# A minibinder against a bacterial SnoaL-like polyketide cyclase

The starting design is an 82-residue minibinder that lays its first helix across a bacterial SnoaL-like polyketide cyclase.

Target: MSAFQNATEFFHACESGRGWEACRGFAEHDAGFDSQATALTDISTLEAYTHWMHDIIHGPLSGSQYELNEATYDNENNTAIFFGTFFGVHSGEGGPIAPTGKKCASHYVYVMRLSDEGKITHMTKIWNDGWALAELGWV

Starting design: DDDEEEEEEERKFLFFFRLQFVVLIIKLRANGLKGTLEKFNDDGDTVFKVKIEDGEDEELREEVEEVQKEYKKARRRRRRRR

The predicted pose of the binder on its target:
């Protein structure tokens, strides 16, 4: 499986909310994570990020879906870039307020660095969290 | 088993309060105030704390303090049950 195919499989496992056990085969054990999004600034490992995705999808946003809009791979730098859309629905418990049924369509970008062995070593998420959470009525 | 259930309950507990703090920090920033979410280890537990800079928005400051108070109360209850 190519590095790009490996990164793509990670994307789908992560965005489906399947958690670290479904994702870890595509990544280094100690893969890093970062984002300038306020909601994510304290998350520094890829594993912790997949836990956050699992918990949001199986908790407050349990009716959610996603779409992979564009994907590309830079062979020279072993870097995958994904542009996706998350279709959130506040239908579940565990959010900052009781379920409202409100929806959002939230754009984001993942930038994944991969090793020569095709495993993810780091992911950066670019995301306007404030806009998305405002659409859900949380802010 | 019991250990797995306890770990899942701890994750749900942390997720719930973390999300509330995130919402408050975003509201602070929308009003020109600076807030940060800090994460640290306290006797083997992951603990969250919100740090805010003093500002003119007393209502948001009080809201943060209320959520922090509820978090600390709930955390003590969980520690006693363990």
């Amino acid at each position: 499986m190519s590095a790009f195919q490996n990164a793509t499989e990670f994307f789908h496992a992560c965005e489906s909310g399947r958690g670290w056990e479904a994702c870890r085969g595509f990544a280094e054990h100690d893969a890093g994570f970062d984002s300038q999004a306020t909601a994510l600034t304290d998350i520094s490992t890829l594993e912790a990020y997949t836990h956050w995705m699992h918990d949001i999808i199986h908790g407050p946003l349990s009716g959610s879906q996603y779409e992979l809009n564009e994907a590309t791979y830079d062979n020279e730098n072993n870097t995958a870039i994904f542009f996706g859309t998350f279709f959130g629905v506040h239908s579940g418990e565990g959010g900052p307020i009781a379920p409202t049924g409100k929806k959002c369509a939230s754009h984001y970008v993942y930038v994944m660095r991969l090793s020569d062995e095709g495993k993810i070593t780091h992911m950066t998420k670019i995301w306007n969290d404030g806009w998305a959470l405002a659409e859900l009525g949380w802010v | 088993d019991d250990d797995e259930e306890e770990e899942e309950e701890e994750r749900k507990f942390l997720f719930f309060f973390r999300l509330q703090f995130v919402v408050l920090i975003i509201k602070l920033r929308a009003n020109g105030l600076k807030g940060t979410l800090e994460k640290f280890n306290d006797d083997g537990d992951t603990v969250f704390k919100v740090k805010i800079e003093d500002g003119e928005d007393e209502e948001l400051r009080e809201e943060v303090e209320e959520v922090q108070k509820e978090y600390k109360k709930a955390r003590r209850r969980r520690r006693r049950r363990r």

Binder Phe15, Leu19, Val23 and Ile26 form a hydrophobic stripe that meets target Ile56, Pro96, Trp138 and Val139. Binder Arg11 and Arg18 make salt bridges to target Asp55 and Asp42, and the binder's first strand also reaches Asp42.

All structures and outcomes here are computed, not measured. Each round changes the reference, meaning the best design so far, and replacements are always in the binder.

## Round 1: phenylalanine 15 to valine, leucine 19 to methionine

Phe15 rests on target Asp55, Ile56 and Pro60, and Leu19 on target Gly95, Pro96 and Trp138. The variant is predicted to lose affinity, so the reference stands.

Val15 reaches only Asp55, while Met19 keeps Pro96 and Trp138 but leaves Gly95. Thinner hydrophobic packing is the likely cost, though either replacement could be responsible.

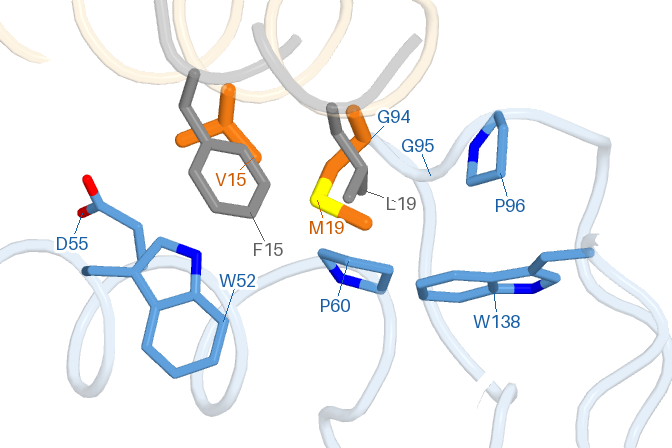
Positions 15 and 19 changed to valine and methionine near target Asp55, Pro96 and Trp138, with old side chains gray, new ones orange and target residues blue. These views use one predicted model apiece and draw its polar contacts as dashes; the text follows the consensus of the predictions, so the two can differ.

## Round 2: arginine 18 to methionine, valine 23 to isoleucine

Besides its salt bridge, Arg18 hydrogen-bonds to the backbone of target Ala39 and touches target Ile43. Val23 sits against target Pro96, Trp138 and Val139. Predicted affinity turns out lower, and both replacements are dropped.

Ile23 keeps the same partners, but Met18 merely leans on Asp42. Losing arginine's charge and hydrogen bonding probably matters most, even though binder Lys39 picks up a salt bridge to Asp42.

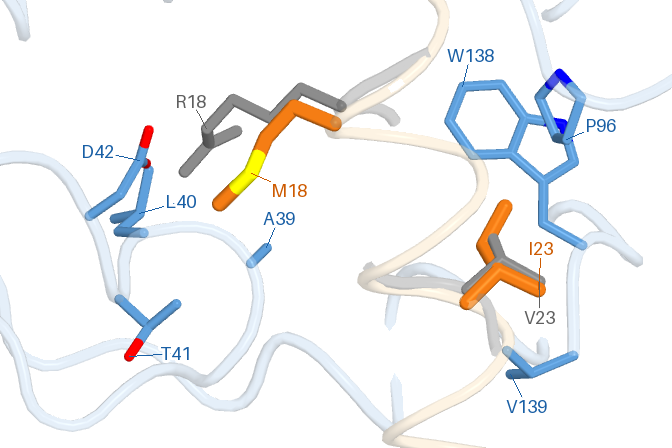
Methionine 18 and isoleucine 23 with target Asp42, Pro96 and Trp138.

## Round 3: phenylalanine 16 to aspartate, isoleucine 26 to phenylalanine

Phe16 touches target Gly94, and Ile26 contacts target Thr38, Leu133 and Val139. Were the binder to take on this pair, the expected result would be about the same binding, so the reference stays.

Asp16 still meets Gly94, and Phe26 extends to target Asp129 and Gly130. The ring appears to fit, but its extra reach brings no net benefit in this pairing.

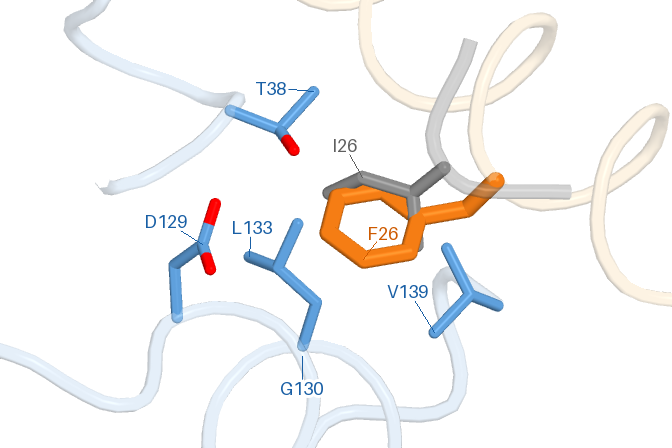
Phenylalanine replacing isoleucine 26 among target Thr38, Asp129, Leu133 and Val139.

## Round 4: glutamine 20 to lysine, alanine 30 to arginine

Gln20 only grazes target Pro96, and Ala30 has no lasting contact. The predictions make this pair a winner for binding, and it becomes the reference.

Lys20 remains marginal, whereas Arg30 reaches target Val139. Its long side chain plausibly extends the interface, and added positive charge may suit this aspartate-bearing surface. Neither replacement is tested alone.

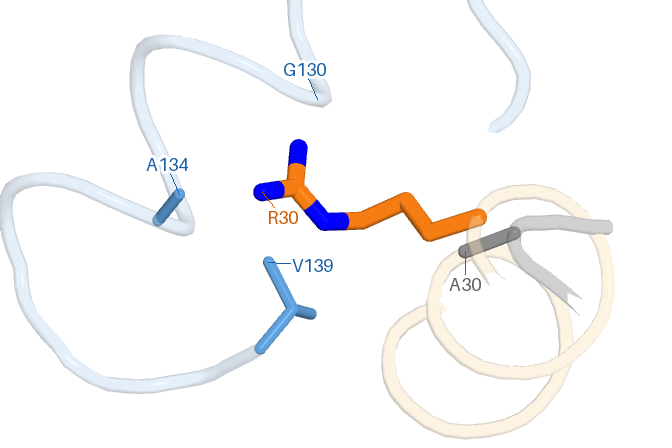
Arginine replacing alanine 30 near target Gly130, Ala134 and Val139.

## Round 5: phenylalanine 16 to tyrosine, leucine 19 to glutamine

Phe16 lies against target Gly94, and Leu19 against target Gly95, Pro96 and Trp138. This variant loses affinity in the model and is set aside.

Tyr16 keeps Gly94. Gln19 gives up leucine's packing for a hydrogen bond to target Trp52, probably a poor trade, since an amide is ill suited to covering proline and tryptophan rings.

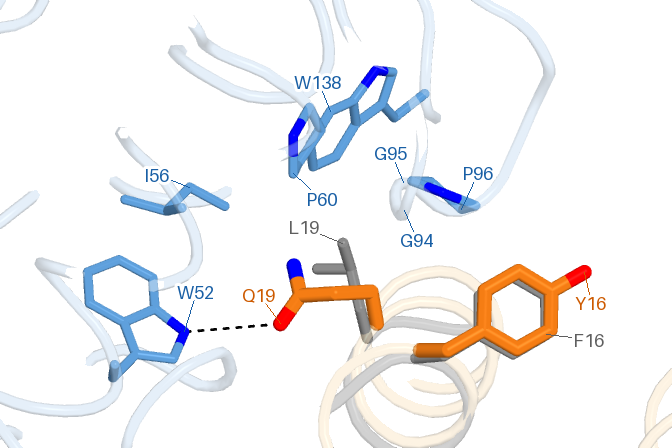
Tyrosine 16 and glutamine 19 with target Trp52, Gly94, Pro96 and Trp138.

## Round 6: isoleucine 26 to glutamate, arginine 30 to lysine

Ile26 contacts target Thr38 and Val139, and Arg30 also meets Val139. Computed affinity turns out essentially unchanged, as does the reference.

Lys30 holds on to Val139. Glu26 lies against target Leu133 and Val139, with its charge close to the like charge of target Asp129. The contacts do not explain why this is tolerated, though the site may be exposed enough for water to screen the repulsion.

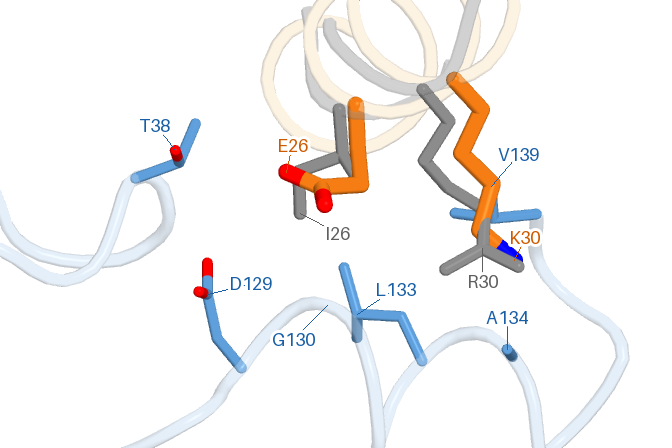
Glutamate 26 and lysine 30 near target Asp129, Leu133 and Val139.

## Round 7: isoleucine 25 to alanine, lysine 27 to leucine

Ile25 rests on target Thr38, and Lys27 on target Val139. Adopting these replacements would be expected to weaken binding, and they are not kept.

Leu27 retains Val139, but Ala25 hardly reaches Thr38. Binder Lys39 also loses its hydrogen bond to the target Asp42 backbone, and binder Arg11 leaves target His51. Reduced cover over Thr38 is one plausible cause.

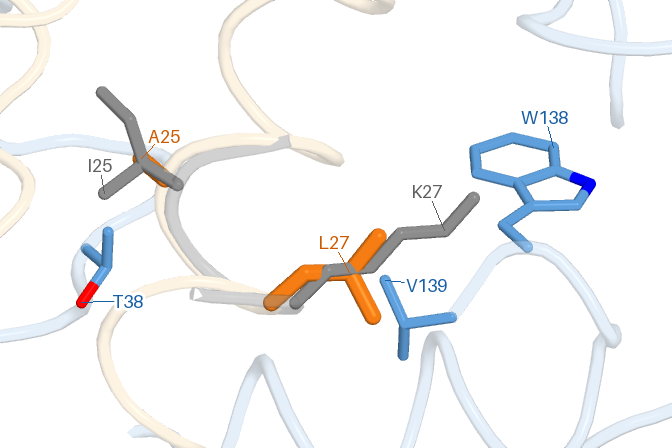
Alanine 25 and leucine 27 with target Thr38, Trp138 and Val139.

## Round 8: isoleucine 25 to aspartate, lysine 39 to alanine

Ile25 covers target Thr38, while Lys39 hydrogen-bonds to the backbone of target Asp42. The pair comes out a predicted loser for binding, leaving the reference in place.

Asp25 still touches Thr38, and binder Ala39 scarcely meets Asp42. A carboxylate is probably a poor substitute for isoleucine's hydrocarbon, although this round cannot separate that from the lost hydrogen bond.

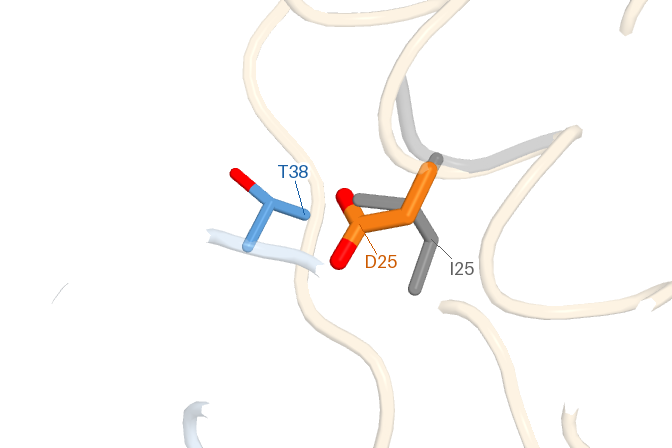
Aspartate replacing isoleucine 25 beside target Thr38.

## Round 9: valine 22 to alanine

Val22 sits against target Ala39. The alanine variant is predicted to gain affinity and becomes the reference.

Despite being smaller, Ala22 touches both target Thr38 and Ala39, and binder Ile26 now reaches target Gly130. Removing the branched side chain likely lets the helix settle closer, and alanine also favors helical structure. The gain comes even though binder Arg18 loses its backbone hydrogen bond and its contact with target Ile43.

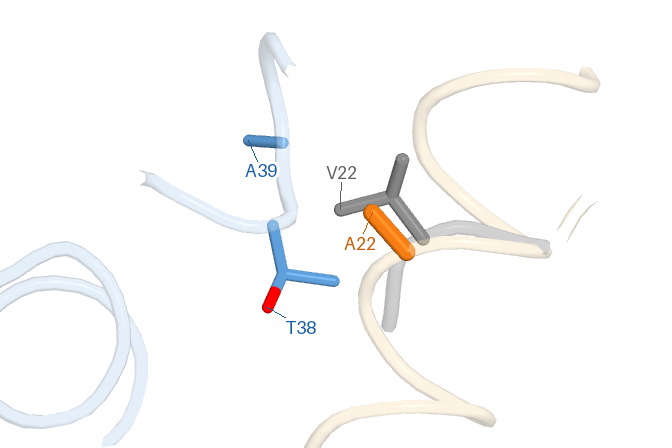
Alanine replacing valine 22 opposite target Thr38 and Ala39.

## Round 10: phenylalanine 15 to tryptophan, arginine 29 to glutamate

Phe15 now contacts target Trp52, Asp55, Ile56 and Pro60, and Arg29 hydrogen-bonds to target Thr38. Modelled affinity turns out much the same, so neither replacement is carried forward.

Trp15 has the same partners, while Glu29 only brushes Thr38. Unless the effects cancel, neither a larger ring nor that hydrogen bond matters much.

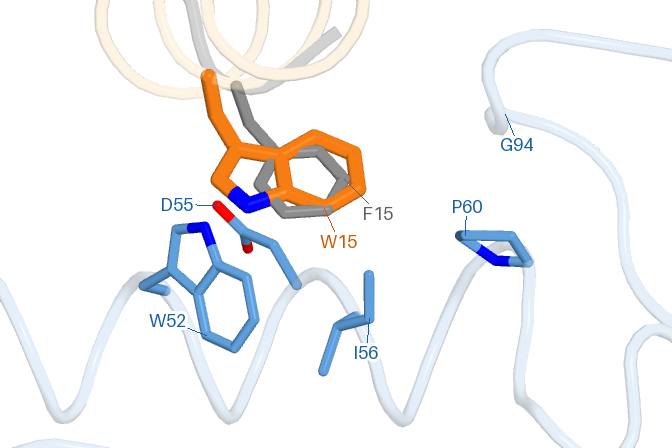
Tryptophan replacing phenylalanine 15 near target Trp52, Asp55, Ile56 and Pro60.

## Round 11: phenylalanine 16 to methionine, leucine 37 to valine

Phe16 touches target Gly94, and Leu37 has no stable contact in this reference. Taking on both would leave predicted binding about level, and the reference holds.

Met16 keeps Gly94, Val37 stays clear of the target, and binder Lys20 gains a hydrogen bond to the target Pro96 backbone. As in round 3, position 16 seems not to need a ring.

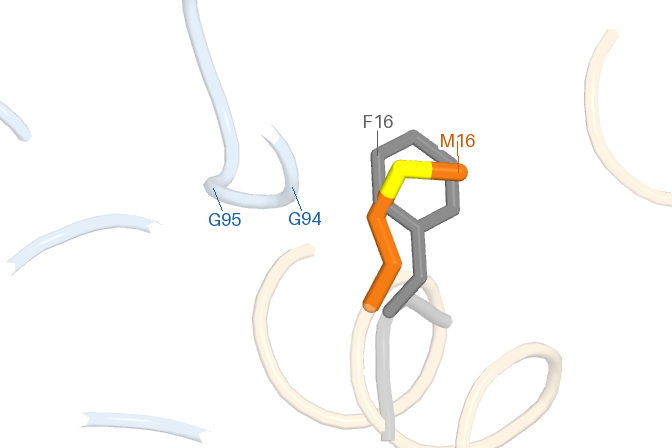
Methionine replacing phenylalanine 16 beside target Gly94 and Gly95.

## Round 12: phenylalanine 13 to isoleucine, lysine 49 to arginine

Neither Phe13, in the first helix, nor Lys49, in the second strand, makes a persistent target contact. The pair is computed to be neutral for binding and is not adopted.

The new side chains also lie outside the interface and preserve the old chemical character, which probably explains the indifference.

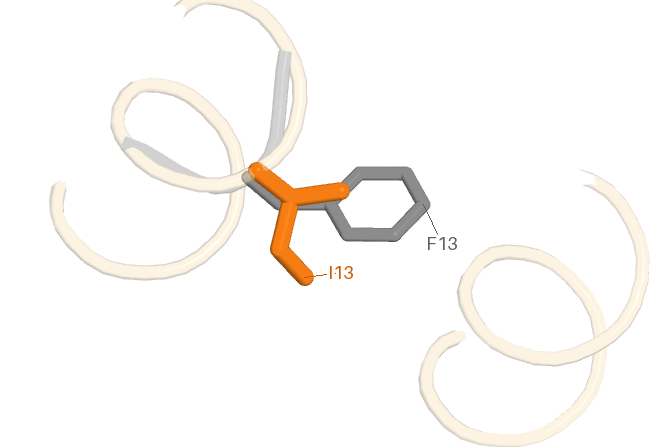
Isoleucine replacing phenylalanine 13, with no target residue near enough to draw.

## Round 13: leucine 19 to glycine

Leu19 nestles against target Pro96 and Trp138. The glycine variant suffers a large predicted loss of affinity and is discarded.

Gly19 leaves Trp138 and barely reaches Pro96. This lone replacement shows how much the position matters: glycine presumably leaves a hole in the middle of the hydrophobic interface and may also loosen the helix.

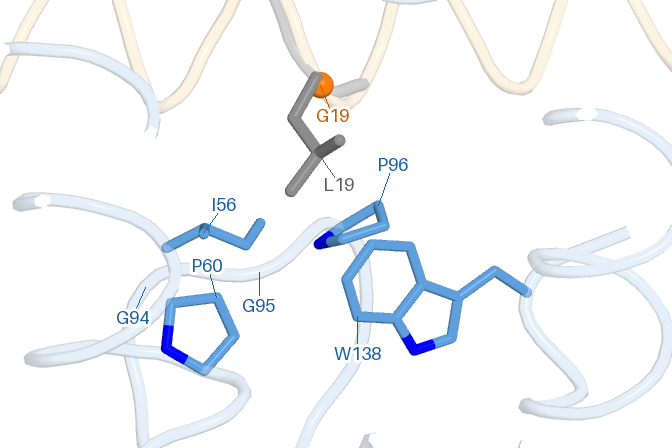
Glycine replacing leucine 19 near target Ile56, Pro96 and Trp138.

## Round 14: arginine 18 to phenylalanine, arginine 30 to tryptophan

Arg18 lies against target Asp42 and forms a salt bridge with it, while Arg30 meets target Val139. Expected affinity turns out lower, and the reference keeps both arginines.

Phe18 spreads over target Ala39, Leu40, Thr41 and Asp42, and Trp30 adds target Gly130 and Ala134. The broader packing apparently cannot make up for the lost charges, which fits round 2.

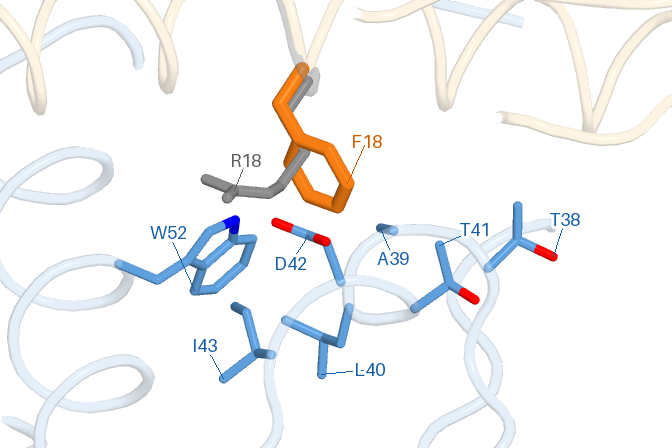
Phenylalanine replacing arginine 18 along target Ala39, Leu40, Thr41 and Asp42.

## Round 15: leucine 19 to glutamine, lysine 20 to threonine

Leu19 contacts target Pro96 and Trp138, and Lys20 now rests on Pro96 too. With these replacements, the predicted result would be much weaker binding, so they are dropped.

Gln19 only skims target Trp52, Ile56 and Pro96, and Thr20 barely meets Pro96. Both lose their hold on the same loop, which may explain a steeper drop than in round 5.

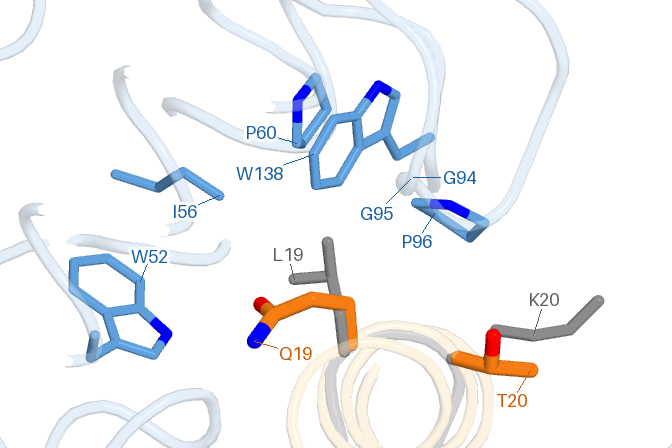
Glutamine 19 and threonine 20 with target Trp52, Ile56, Pro96 and Trp138.

## Round 16: phenylalanine 15 to leucine, lysine 39 to alanine

Phe15 contacts target Trp52, Asp55, Ile56 and Pro60, and Lys39 hydrogen-bonds to the target Asp42 backbone. This pair is a predicted winner for binding and becomes the reference.

Leu15 keeps all those partners except Pro60, and binder Ala39 sits against Asp42. Binder Arg18 gains target Ala39 and Leu40, plus a hydrogen bond to the target Thr41 backbone. Smaller side chains may let that arginine seat better, but neither replacement can take sole credit. The result does point to Asp25 as the likelier problem in round 8.

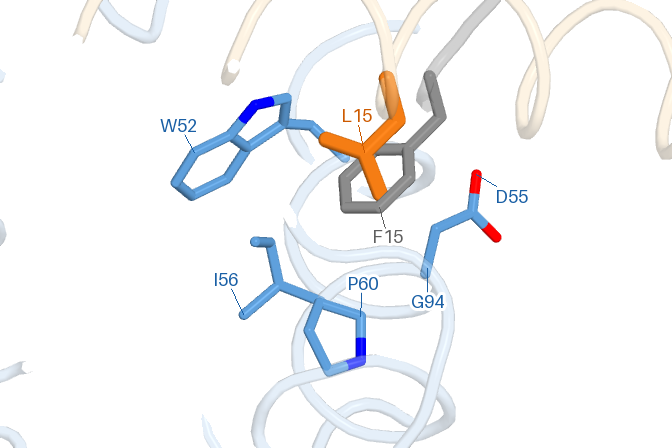
Leucine replacing phenylalanine 15 near target Trp52, Asp55 and Ile56.

## Round 17: leucine 37 to aspartate, alanine 39 to histidine

Leu37 now rests on target Thr38 and Thr41, and binder Ala39 on target Asp42. The variant is predicted to lose a great deal of affinity and is not kept.

Asp37 hardly touches Thr41, while His39 stays against Asp42. Binder Arg18 loses Leu40 and its Thr41 hydrogen bond. Likely causes are an acid replacing hydrophobic packing near Asp42, histidine crowding the arginine, or both.

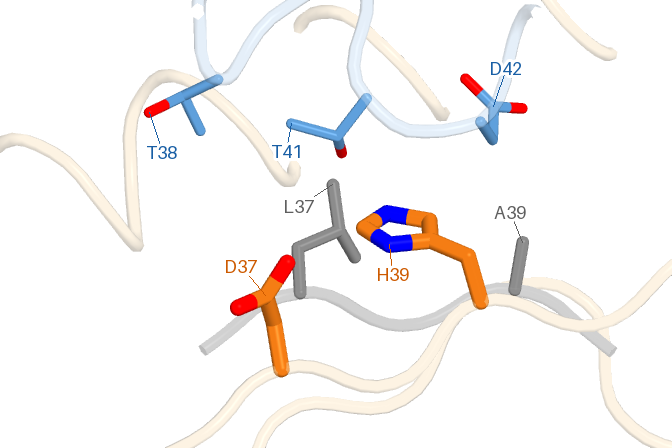
Aspartate 37 and histidine 39 with target Thr38, Thr41 and Asp42.

## The final design

The best design is the reference from round 16, carrying Leu15, Lys20, Ala22, Arg30 and Ala39. It is predicted to bind far better than the start, and its modelled interface is a confident one.

Final design: DDDEEEEEEERKFLLFFRLKFAVLIIKLRRNGLKGTLEAFNDDGDTVFKVKIEDGEDEELREEVEEVQKEYKKARRRRRRRR

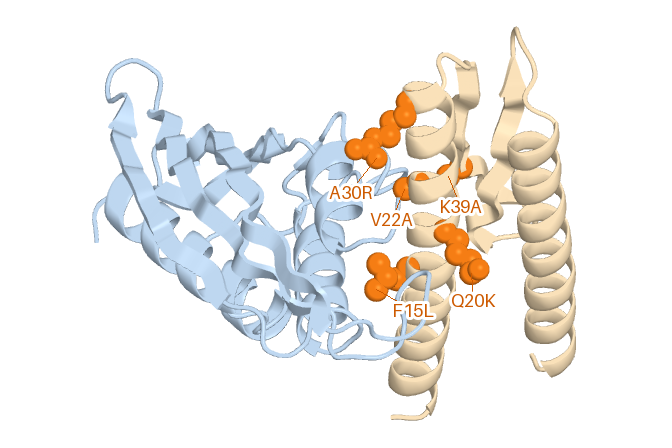
The final complex, with the target pale blue, the binder pale orange and side chains that differ from the start as orange spheres.

## What this target wants

The predictions favor a helix with a hydrophobic center and arginines facing the target's aspartates. Binder Leu19, against target Pro96 and Trp138, is the clearest anchor, with binder Val23 beside it. Position 15 suits leucine or an aromatic large enough to reach target Trp52 and Ile56. Binder Arg18 is favored at target Asp42, and Arg11, never varied, pairs with target Asp55.

Along the target loop from Thr38 to Asp42, the predictions favor alanine at binder position 22, hydrophobic side chains at 25 and 37 and, alongside Leu15, alanine at 39. Long basic residues at 20 and 30 help as a pair, while positions 16, 26 and 29 appear tolerant.

They argue most directly against glycine at 19. On the evidence of paired replacements, they also disfavor glutamine there, valine at 15, uncharged residues at 18, alanine or aspartate at 25, and aspartate at 37 with histidine at 39.